User: Which surface does this antibody Fv cover? Its target is the GGDEF domain of a membrane protein-ribosomal bL9 fusion from Aster yellows witches'-broom phytoplasma.

Target: KTLAIAMIAFDNLAESLIRYDLSEQSQIQGEYLSALSDYIEPYESYLKQLIDDRFLLLLNRQNLDKMLENKFSILDTIRNISHKYQLKVTLSMGIACWNLSYEKLATYSQNAIELAQKRGGDQVVVNIE

Starting design: VH: QVQLQESGPGLVKPSETLSLTCTVSGFTNNMVDWHWVRQAPGKGLEWLGVIDFFGITTYNTPFTSRLTISVDTSKNQFSLKLSSVTAADTAVYYCAREKNLLISHWGQGTLVTVSS VL: EIVLTQSPDFQSVTPKEKVTITCRASQSVNVKLHWYQQKPDQSPKLLIKHVSIPVSGIPSRFSGSGSGTDFTLTINSLEAEDAATYYCQQSYSSLYTFGQGTKLEIK

Folding the sequences together gives this model.
Amino acid sequence: KTLAIAMIAFDNLAESLIRYDLSEQSQIQGEYLSALSDYIEPYESYLKQLIDDRFLLLLNRQNLDKMLENKFSILDTIRNISHKYQLKVTLSMGIACWNLSYEKLATYSQNAIELAQKRGGDQVVVNIE
Amino acid sequence: QVQLQESGPGLVKPSETLSLTCTVSGFTNNMVDWHWVRQAPGKGLEWLGVIDFFGITTYNTPFTSRLTISVDTSKNQFSLKLSSVTAADTAVYYCAREKNLLISHWGQGTLVTVSS
Amino acid sequence: EIVLTQSPDFQSVTPKEKVTITCRASQSVNVKLHWYQQKPDQSPKLLIKHVSIPVSGIPSRFSGSGSGTDFTLTINSLEAEDAATYYCQQSYSSLYTFGQGTKLEIK
């Protein structure tokens, strides 16, 4: 079975929150994190938080195809939260799904999210066969 | 709706190994982390450790030399072994499931008494 | 190890009163602070995730707030069914910890 690895990052989150008081920052951060976890909940997938605002998501090709079909609606959800709080926080993803070794999938997904971020974030770069 | 059920002997002699199994039923998704937590009578919750989806274990510091957590995905089971027990290990033992960064599902708990 | 210290350890309260339970962490846990309710002879139940976000189905009288090292669980009009022990829990460290618990009883 073909696996996909997605690297996920909230763009500009920590620096954008500085203008809010600490209690409001925690509430807003919770909303972003809850939105991500709610989006992935219906999929058979595994979410692990890396350092800071970065996450690893492991899923199969079938679930990746479903996310492609909904055009990664999580990006719109994050934009709506950011609009509510007048923030410029967005979500970037880099996804690899190939018939390759686990090590190469991790490398390709990392390269994909780096490309998404170099392009200004708020986008998904998909590297699939 | 996922359900967790702990099982194992309720009485263990001092110096022996406490061994428990958590059986998962209902809607099952094995892409999760499995935790053990215990609670001595009248006391608070104590986190023991976790085995993540990749099979990597993390144990609370006092237990690193005595605790083993393992998983059998083919049986939807995971287990706890705690060696060299004393009366201080008497507690209700809970298994718990973490998905999407949150522990939200717990077993009903099973009391294990360590006594001669 | 991140130590979570709750206050008070025990509180006897009158129905309809506002109850405040605090949790203080020995170092910042960011937003990785969660609240559980445990009724007598029952398993813990997740109430509030990530400081302030209620879990689905939790009565609106429960709320959470705080940041960094100082966190509060508030019950805004205590009901008899809220008699329980409440725990904070952090998942910021790979070594999870719980607070020592706060037991609420109804007068």
């Amino acid at each position: 079975k073909t696996l996909a690895i997605a690297m996920i990052a909230f763009d500009n989150l920590a620096e954008s929150l500085i203008r809010y008081d600490l209690s409001e920052q925690s509430q807003i951060q919770g909303e972003y994190l809850s939105a991500l976890s709610d989006y992935i909940e219906p999929y058979e997938s595994y979410l692990k938080q890396l350092i800071d605002d970065r996450f690893l998501l492991l899923l199969n090709r079938q679930n990746l195809d479903k996310m492609l079909e909904n055009k990664f609606s999580i990006l719109d959800t994050i934009r709506n939260i950011s609009h509510k709080y007048q923030l410029k926080v967005t979500l970037s993803m880099g996804i690899a799904c190939w018939n390759l070794s686990y090590e190469k999938l991790a490398t390709y997904s990392q390269n994909a999210i780096e490309l998404a971020q170099k392009r200004g974030g708020d986008q998904v770069v998909v590297n699939i066969e | 709706q996922v359900q967790l059920q702990e099982s194992g002997p309720g009485l263990v002699k001092p110096s022996e190994t406490l061994s428990l199994t958590c059986t998962v039923s209902g809607f099952t998704n094995n892409m999760v982390d499995w935790h053990w937590v215990r609670q001595a009578p009248g006391k608070g919750l104590e986190w023991l450790g976790v085995i993540d989806f990749f099979g990597i274990t993390t144990y609370n510091t006092p237990f690193t030399s005595r605790l083993t957590i393992s998983v059998d995905t083919s049986k939807n089971q995971f287990s706890l072994k705690l060696s060299s027990v004393t009366a201080a290990d008497t507690a209700v033992y809970y298994c718990a499931r973490e998905k999407n960064l949150l522990i939200s599902h717990w077993g009903q708990g099973t009391l294990v008494t360590v006594s001669s | 190890e991140i130590v979570l210290t709750q206050s008070p350890d025990f509180q006897s309260v009158t129905p309809k009163e506002k109850v405040t339970i605090t949790c203080r962490a020995s170092q910042s846990v960011n937003v990785k602070l969660h609240w559980y309710q445990q009724k007598p002879d029952q398993s813990p139940k997740l109430l509030i995730k990530h400081v302030s976000i209620p879990v689905s189905g939790i009565p609106s009288r429960f709320s959470g707030s705080g940041s960094g090292t100082d966190f509060t669980l508030t019950i805004n009009s205590l009901e008899a069914e809220d008699a329980a022990t409440y725990y904070c829990q952090q998942s910021y460290s790979s070594l999870y910890t719980f607070g020592q618990g706060t037991k609420l009883e109804i007068k």

Reply: It covers a helix, the following loop and neighbouring strands. All structures and binding effects here are predicted, not measured. Numbering is sequential along each chain; antibody residues are marked heavy or light, and the rest are the target's. Each round is compared with the best design so far.

User: Would heavy Leu101 to Asn and light Val31 to Thr make a stronger or weaker binder?

Reply: Far weaker, by prediction. Heavy Leu101 nestles against Leu47, Lys48, Gln49 and Phe55, while Asn finds no stable partner. Light Thr31 still meets Ser26 and Gln29, so lost hydrophobic packing is the likelier cause.

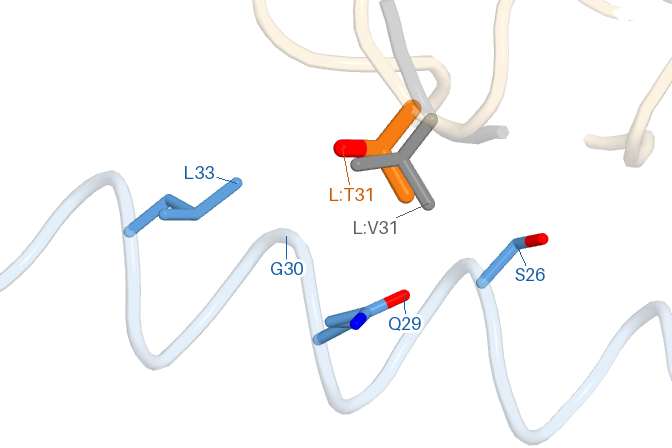
Light Val31 to Thr near Ser26 and Gln29, with the old side chain gray, the new orange and target residues blue. Each close-up shows one of several predicted models, with close polar atoms joined by dashes; the text counts only contacts that most of the models share.

User: Would heavy Val32 to Ser, Lys99 to Gly and Asn100 to His bind better or worse?

Reply: About the same, as modelled. Heavy Gly99 gains a backbone hydrogen bond with Leu47, heavy position 100 switches its hydrogen bond from Glu41 to Ser45, and heavy position 32 still grazes Tyr46. Lost packing on Tyr46 elsewhere may offset any gain.

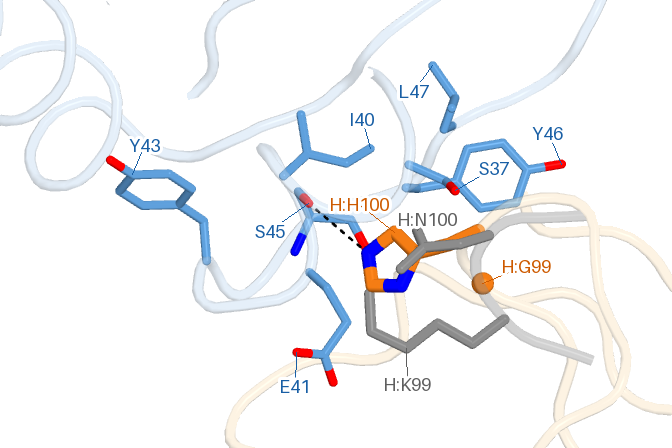
Heavy Asn100 to His and Lys99 to Gly, near Glu41, Ser45 and Leu47.

User: Is the binder improved by heavy Asn29 to Asp and Lys99 to Arg?

Reply: Slightly, the predictions suggest, and both carry forward. Where Lys only skims the target, heavy Arg99 forms a salt bridge with Glu41 and hydrogen bonds to the Glu41 and Tyr43 backbone. That probably outweighs placing heavy Asp29 beside the likewise negative Glu44.

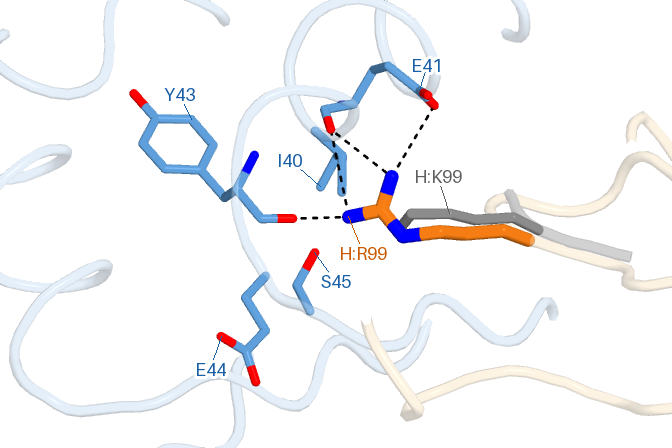
Heavy Lys99 to Arg, near Glu41 and Tyr43.

User: Would heavy Thr28 to Ser, heavy Val32 to Ala and light Ile53 to Val be worth keeping?

Reply: Not especially; predicted binding barely changes. Both heavy positions remain marginal to the interface, and the smaller light Val53 still covers Gly30 and Ser34.

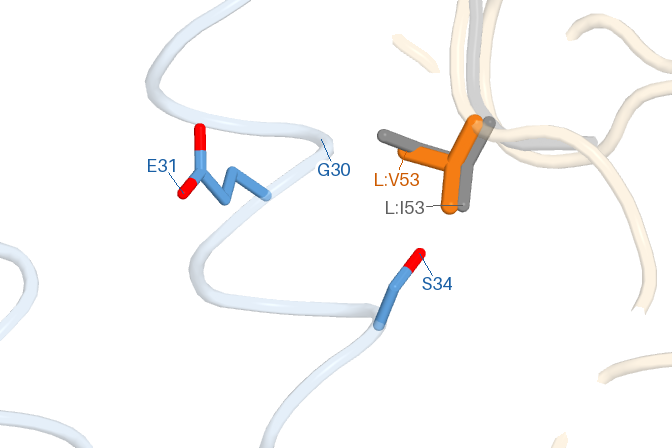
Light Ile53 to Val, near Gly30 and Ser34.

User: Could heavy Asp29 to Lys and Met31 to Asp boost affinity?

Reply: No, computed binding falls sharply. Heavy Lys29 loses touch with Glu44 despite its opposite charge. Heavy Asp31 keeps methionine's contacts with Ser45 and Tyr46 but loses Glu44 and Leu58; an acid may suit this partly oily, partly acidic patch poorly.

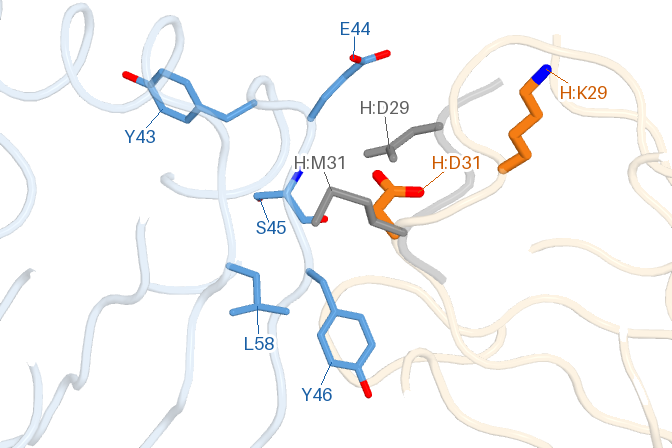
Heavy Met31 to Asp and Asp29 to Lys, near Glu44, Tyr46 and Leu58.

User: With heavy Met31 to Asn, light His50 to Phe and light Ile53 to Ser, is binding stronger or weaker?

Reply: Neither; it is predicted to be comparable. Heavy Asn31 also gives up Glu44 and Leu58, but adds no charge. Light Phe50 spreads from Leu33 onto Gly30 and Ser34, perhaps compensating as light Ser53 withdraws from them.

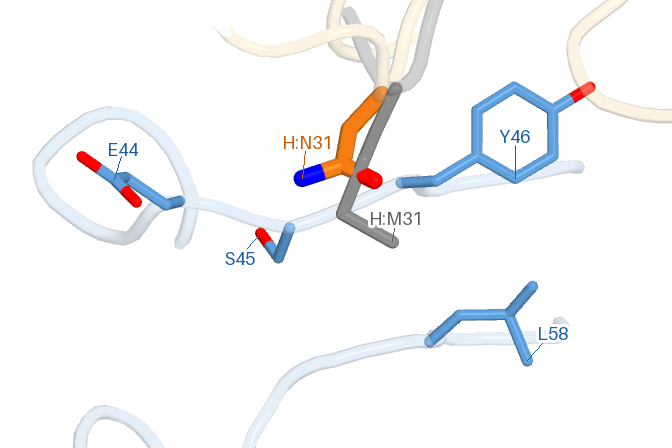
Heavy Met31 to Asn, near Ser45, Tyr46 and Leu58.

User: Would heavy Arg99 to Lys with light Lys49 to Tyr bind better or worse?

Reply: Worse, in the model. Heavy Lys99 trades arginine's bonds to Glu41 and Tyr43 for the Ser45 backbone. Light Tyr49 hydrogen bonds to Ser34 in place of a salt bridge with Asp38. Both charge pairs vanish, but their separate costs are unclear.

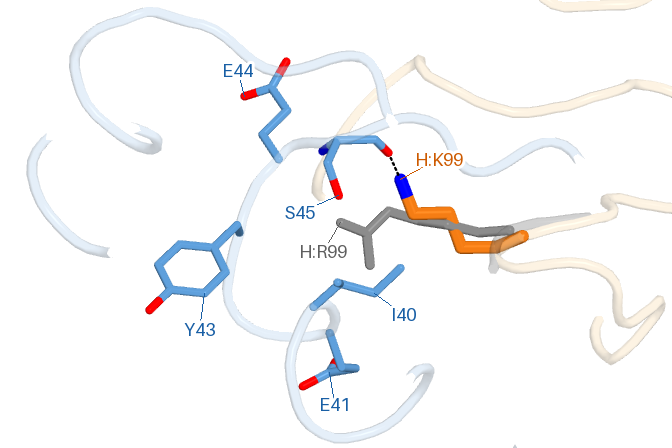
Heavy Arg99 to Lys, near Glu41, Tyr43 and Ser45.

User: Do heavy Arg99 to Lys, light Lys32 to Asn and light Ser94 to Asp improve it?

Reply: Apparently not; predicted binding holds steady. Light Asn32 preserves the hydrogen bond to Gln49, and light position 94 stays off the target. The same two salt bridges disappear, so losing them is not always costly. New hydrogen bonds from light Asn30 to the target's Gln29 and Asp52 may compensate.

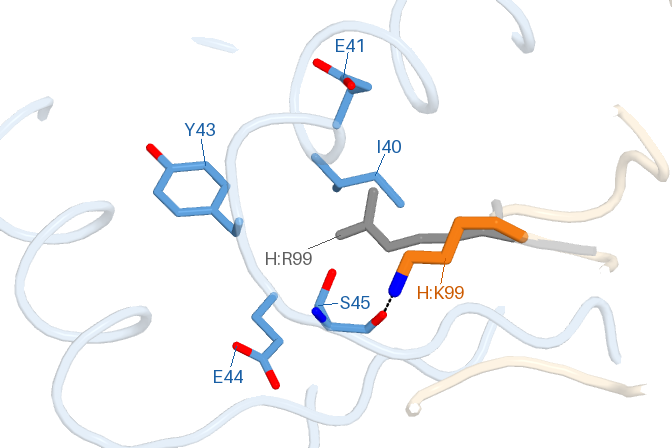
Heavy Arg99 to Lys, beside Glu41 and Ser45.

User: Are heavy Phe53 to Leu and light Lys32 to Leu worth adopting?

Reply: No, expected binding declines steeply. Heavy Phe53 spans Tyr46 and Leu58, whereas Leu reaches only Tyr46, which also loses heavy Phe54. Light Leu32 touches Gln49 but cannot supply lysine's hydrogen bond. Either replacement could be responsible.

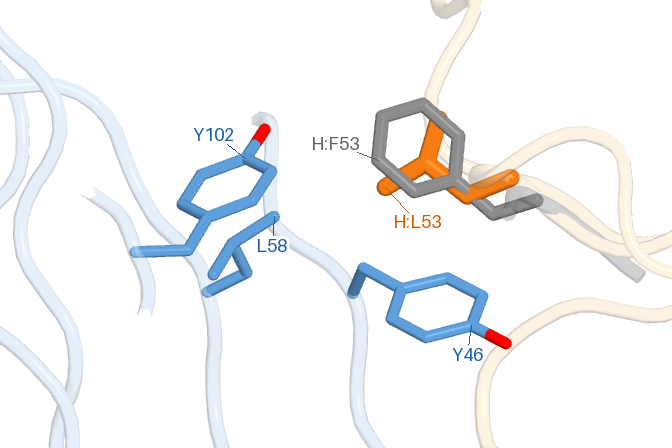
Heavy Phe53 to Leu, near Tyr46 and Leu58.

User: Could heavy Asp29 to Arg and Leu101 to Val strengthen binding?

Reply: No, they are predicted to reduce it. Heavy Arg29 stays against Glu44 and adds hydrogen bonds to the Pro42 and Tyr43 backbone. Heavy Val101, however, scarcely reaches the strand that Leu covers, suggesting that length matters there as well as hydrophobicity.

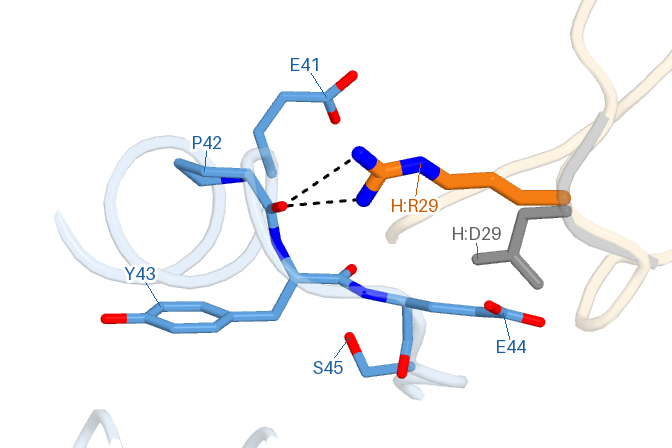
Heavy Asp29 to Arg, near Pro42, Tyr43 and Glu44.

User: Would heavy Asp33 to Val, heavy Arg99 to Phe and light His50 to Tyr leave it stronger or weaker?

Reply: Far weaker, by prediction. The original residues hydrogen bond to Tyr46, pair with Glu41 and rest on Leu33, respectively. The variant cannot be placed reliably on the target, so lost polar bonding is only a possible explanation.

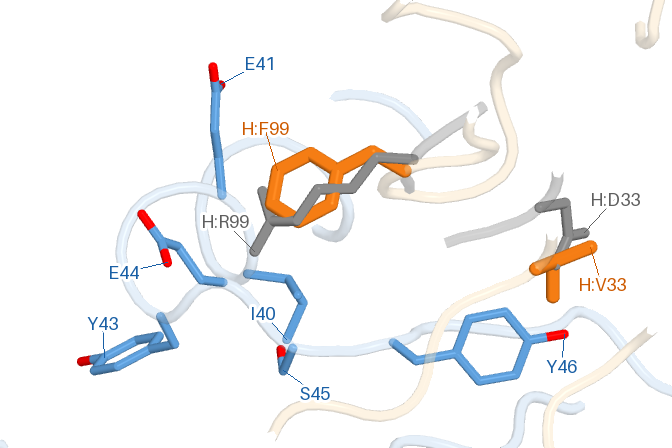
Heavy Arg99 to Phe and Asp33 to Val, with Glu41 and Tyr46.

User: Does heavy Asp29 to Asn bind better or worse?

Reply: Slightly better, as computed, and it is kept. The neutral amide still lies against Glu44, presumably without the repulsion. The best design so far now differs from the start only by heavy Arg99, isolating that replacement's benefit.

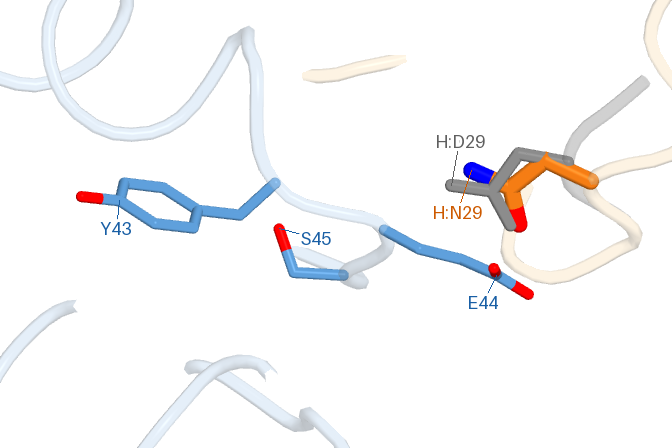
Heavy Asp29 to Asn, near Glu44.

User: Is the binder improved by light Asn30 to Ser?

Reply: It appears not; the prediction is about level. Asn only brushes Gln29 and Ser makes no lasting contact, so there seems little to lose.

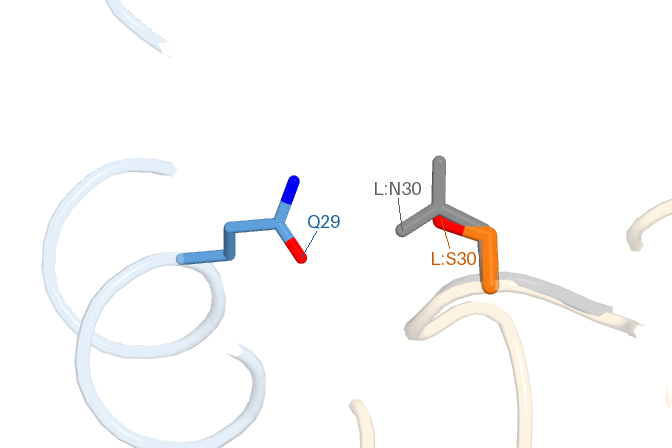
Light Asn30 to Ser, near Gln29.

User: Would heavy Asp52 to Tyr and Arg99 to Tyr be worth keeping?

Reply: No, modelled binding declines. Heavy Tyr52 forfeits the salt bridge with Lys48 and hardly engages anything. Heavy Tyr99 still bonds to the target's backbone but cannot pair charges with Glu41. The rings seem poor substitutes for these charged groups together.

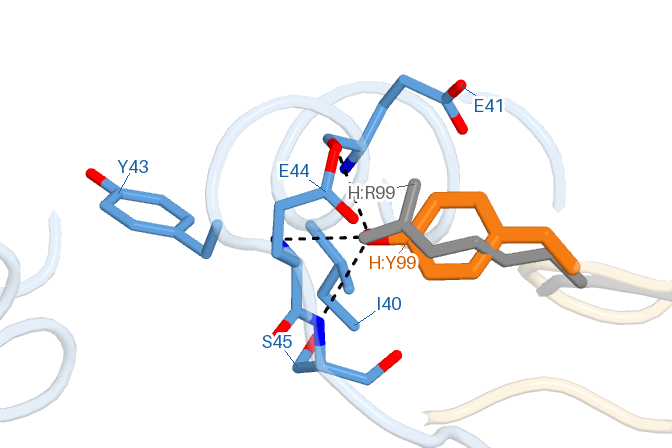
Heavy Arg99 to Tyr, near Glu41, Glu44 and Ser45.

User: Could heavy Asp52 to Glu, heavy Asn100 to Pro and light Tyr92 to Arg boost affinity?

Reply: Yes, a slight gain is predicted, and all three carry forward. Heavy Glu52 retains the Lys48 salt bridge. Heavy Pro100 sits against Ser37 and Leu47 instead of touching Ile40 and bonding to Glu41. Light Arg92 forms a salt bridge with the target's Asp52, where Tyr has no steady partner. None can be credited alone.

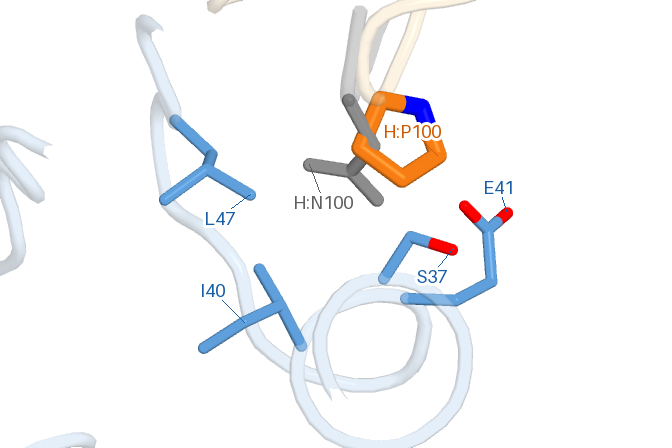
Heavy Asn100 to Pro, near Ser37, Glu41 and Leu47.

User: Does heavy Val32 to Met give a stronger or weaker binder?

Reply: Probably weaker, though the prediction is uncertain. Either side chain merely grazes Tyr46. Heavy Asn29 and Met31 both lose Glu44, so the added bulk may shift their loop.

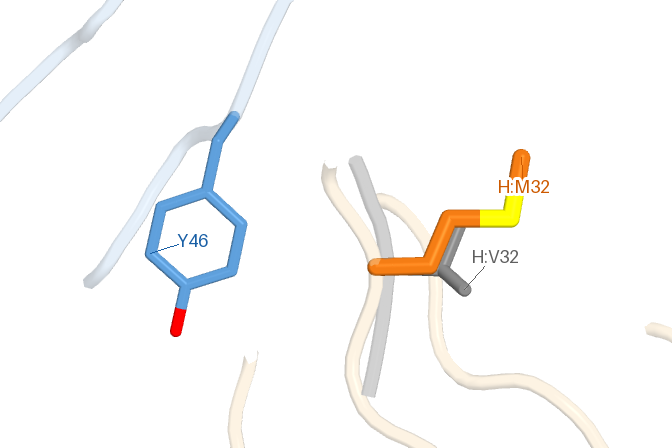
Heavy Val32 to Met, near Tyr46.

User: Would heavy Asn29 to Ser and light Ile53 to Val bind better or worse?

Reply: Slightly better, by prediction, and both are kept. Heavy Ser29 stays against Glu44 but drops a hydrogen bond to the Ser45 backbone. Light Val53 keeps Glu31 and Ser34, ceding Gly30 to light His50. Glu41 gains heavy Pro100 but loses its salbridge partner, heavy Arg99. These mixed changes do not clearly explain the gain.

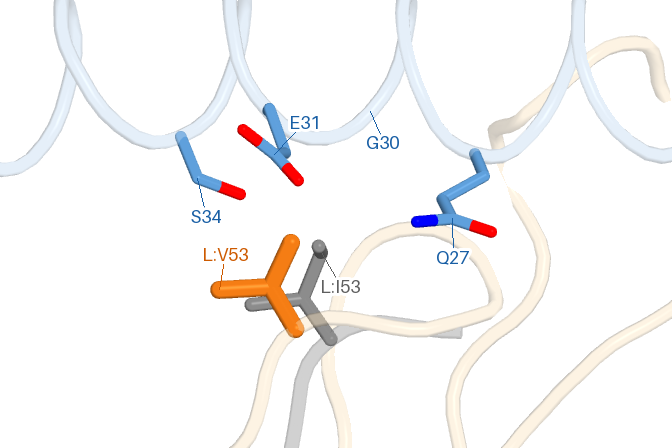
Light Ile53 to Val, near Gly30, Glu31 and Ser34.

User: Which design is best overall?

Reply: This one: VH: QVQLQESGPGLVKPSETLSLTCTVSGFTSNMVDWHWVRQAPGKGLEWLGVIEFFGITTYNTPFTSRLTISVDTSKNQFSLKLSSVTAADTAVYYCARERPLLISHWGQGTLVTVSS VL: EIVLTQSPDFQSVTPKEKVTITCRASQSVNVKLHWYQQKPDQSPKLLIKHVSVPVSGIPSRFSGSGSGTDFTLTINSLEAEDAATYYCQQSRSSLYTFGQGTKLEIK

It carries heavy Ser29, Glu52, Arg99 and Pro100 with light Val53 and Arg92. Its interface is confidently modelled, and the small steps add up to far better predicted binding than the start.

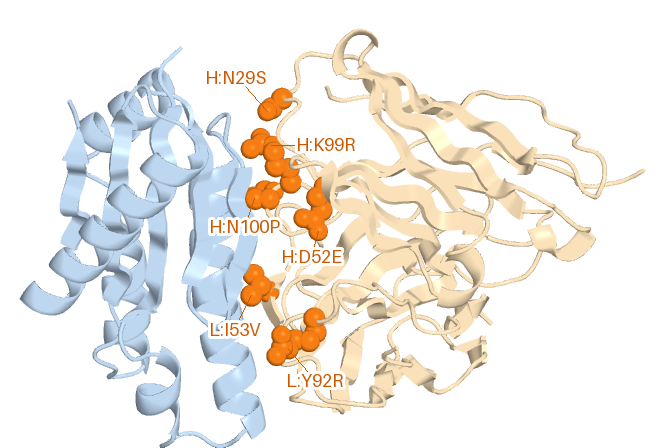
The whole complex, with the target pale blue, the binder pale orange and side chains that differ from the start as orange spheres.

User: What does this target want from a binder?

Reply: The predictions favor hydrophobic cover over the strands: Leu at heavy 101 against Leu47, and heavy Met31, Phe53 and Phe54 around Tyr46 and Leu58. Polar partners surround it, with heavy Asp33 bonding to Tyr46, an acid at heavy 52 for Lys48, and a hydrogen bond donor at light 32 for Gln49. Arg is favored at heavy 99, bonding to the backbone at Glu41, Tyr43 and Ser45, and a small neutral residue suits heavy 29. Light Lys49 and Arg92 meet the target's Asp38 and Asp52.

Although most replacements come in groups, the predictions argue against acids near Glu44, shorter or polar residues at heavy 101, swapping polar partners for hydrophobic side chains, and probably extra bulk at heavy 32.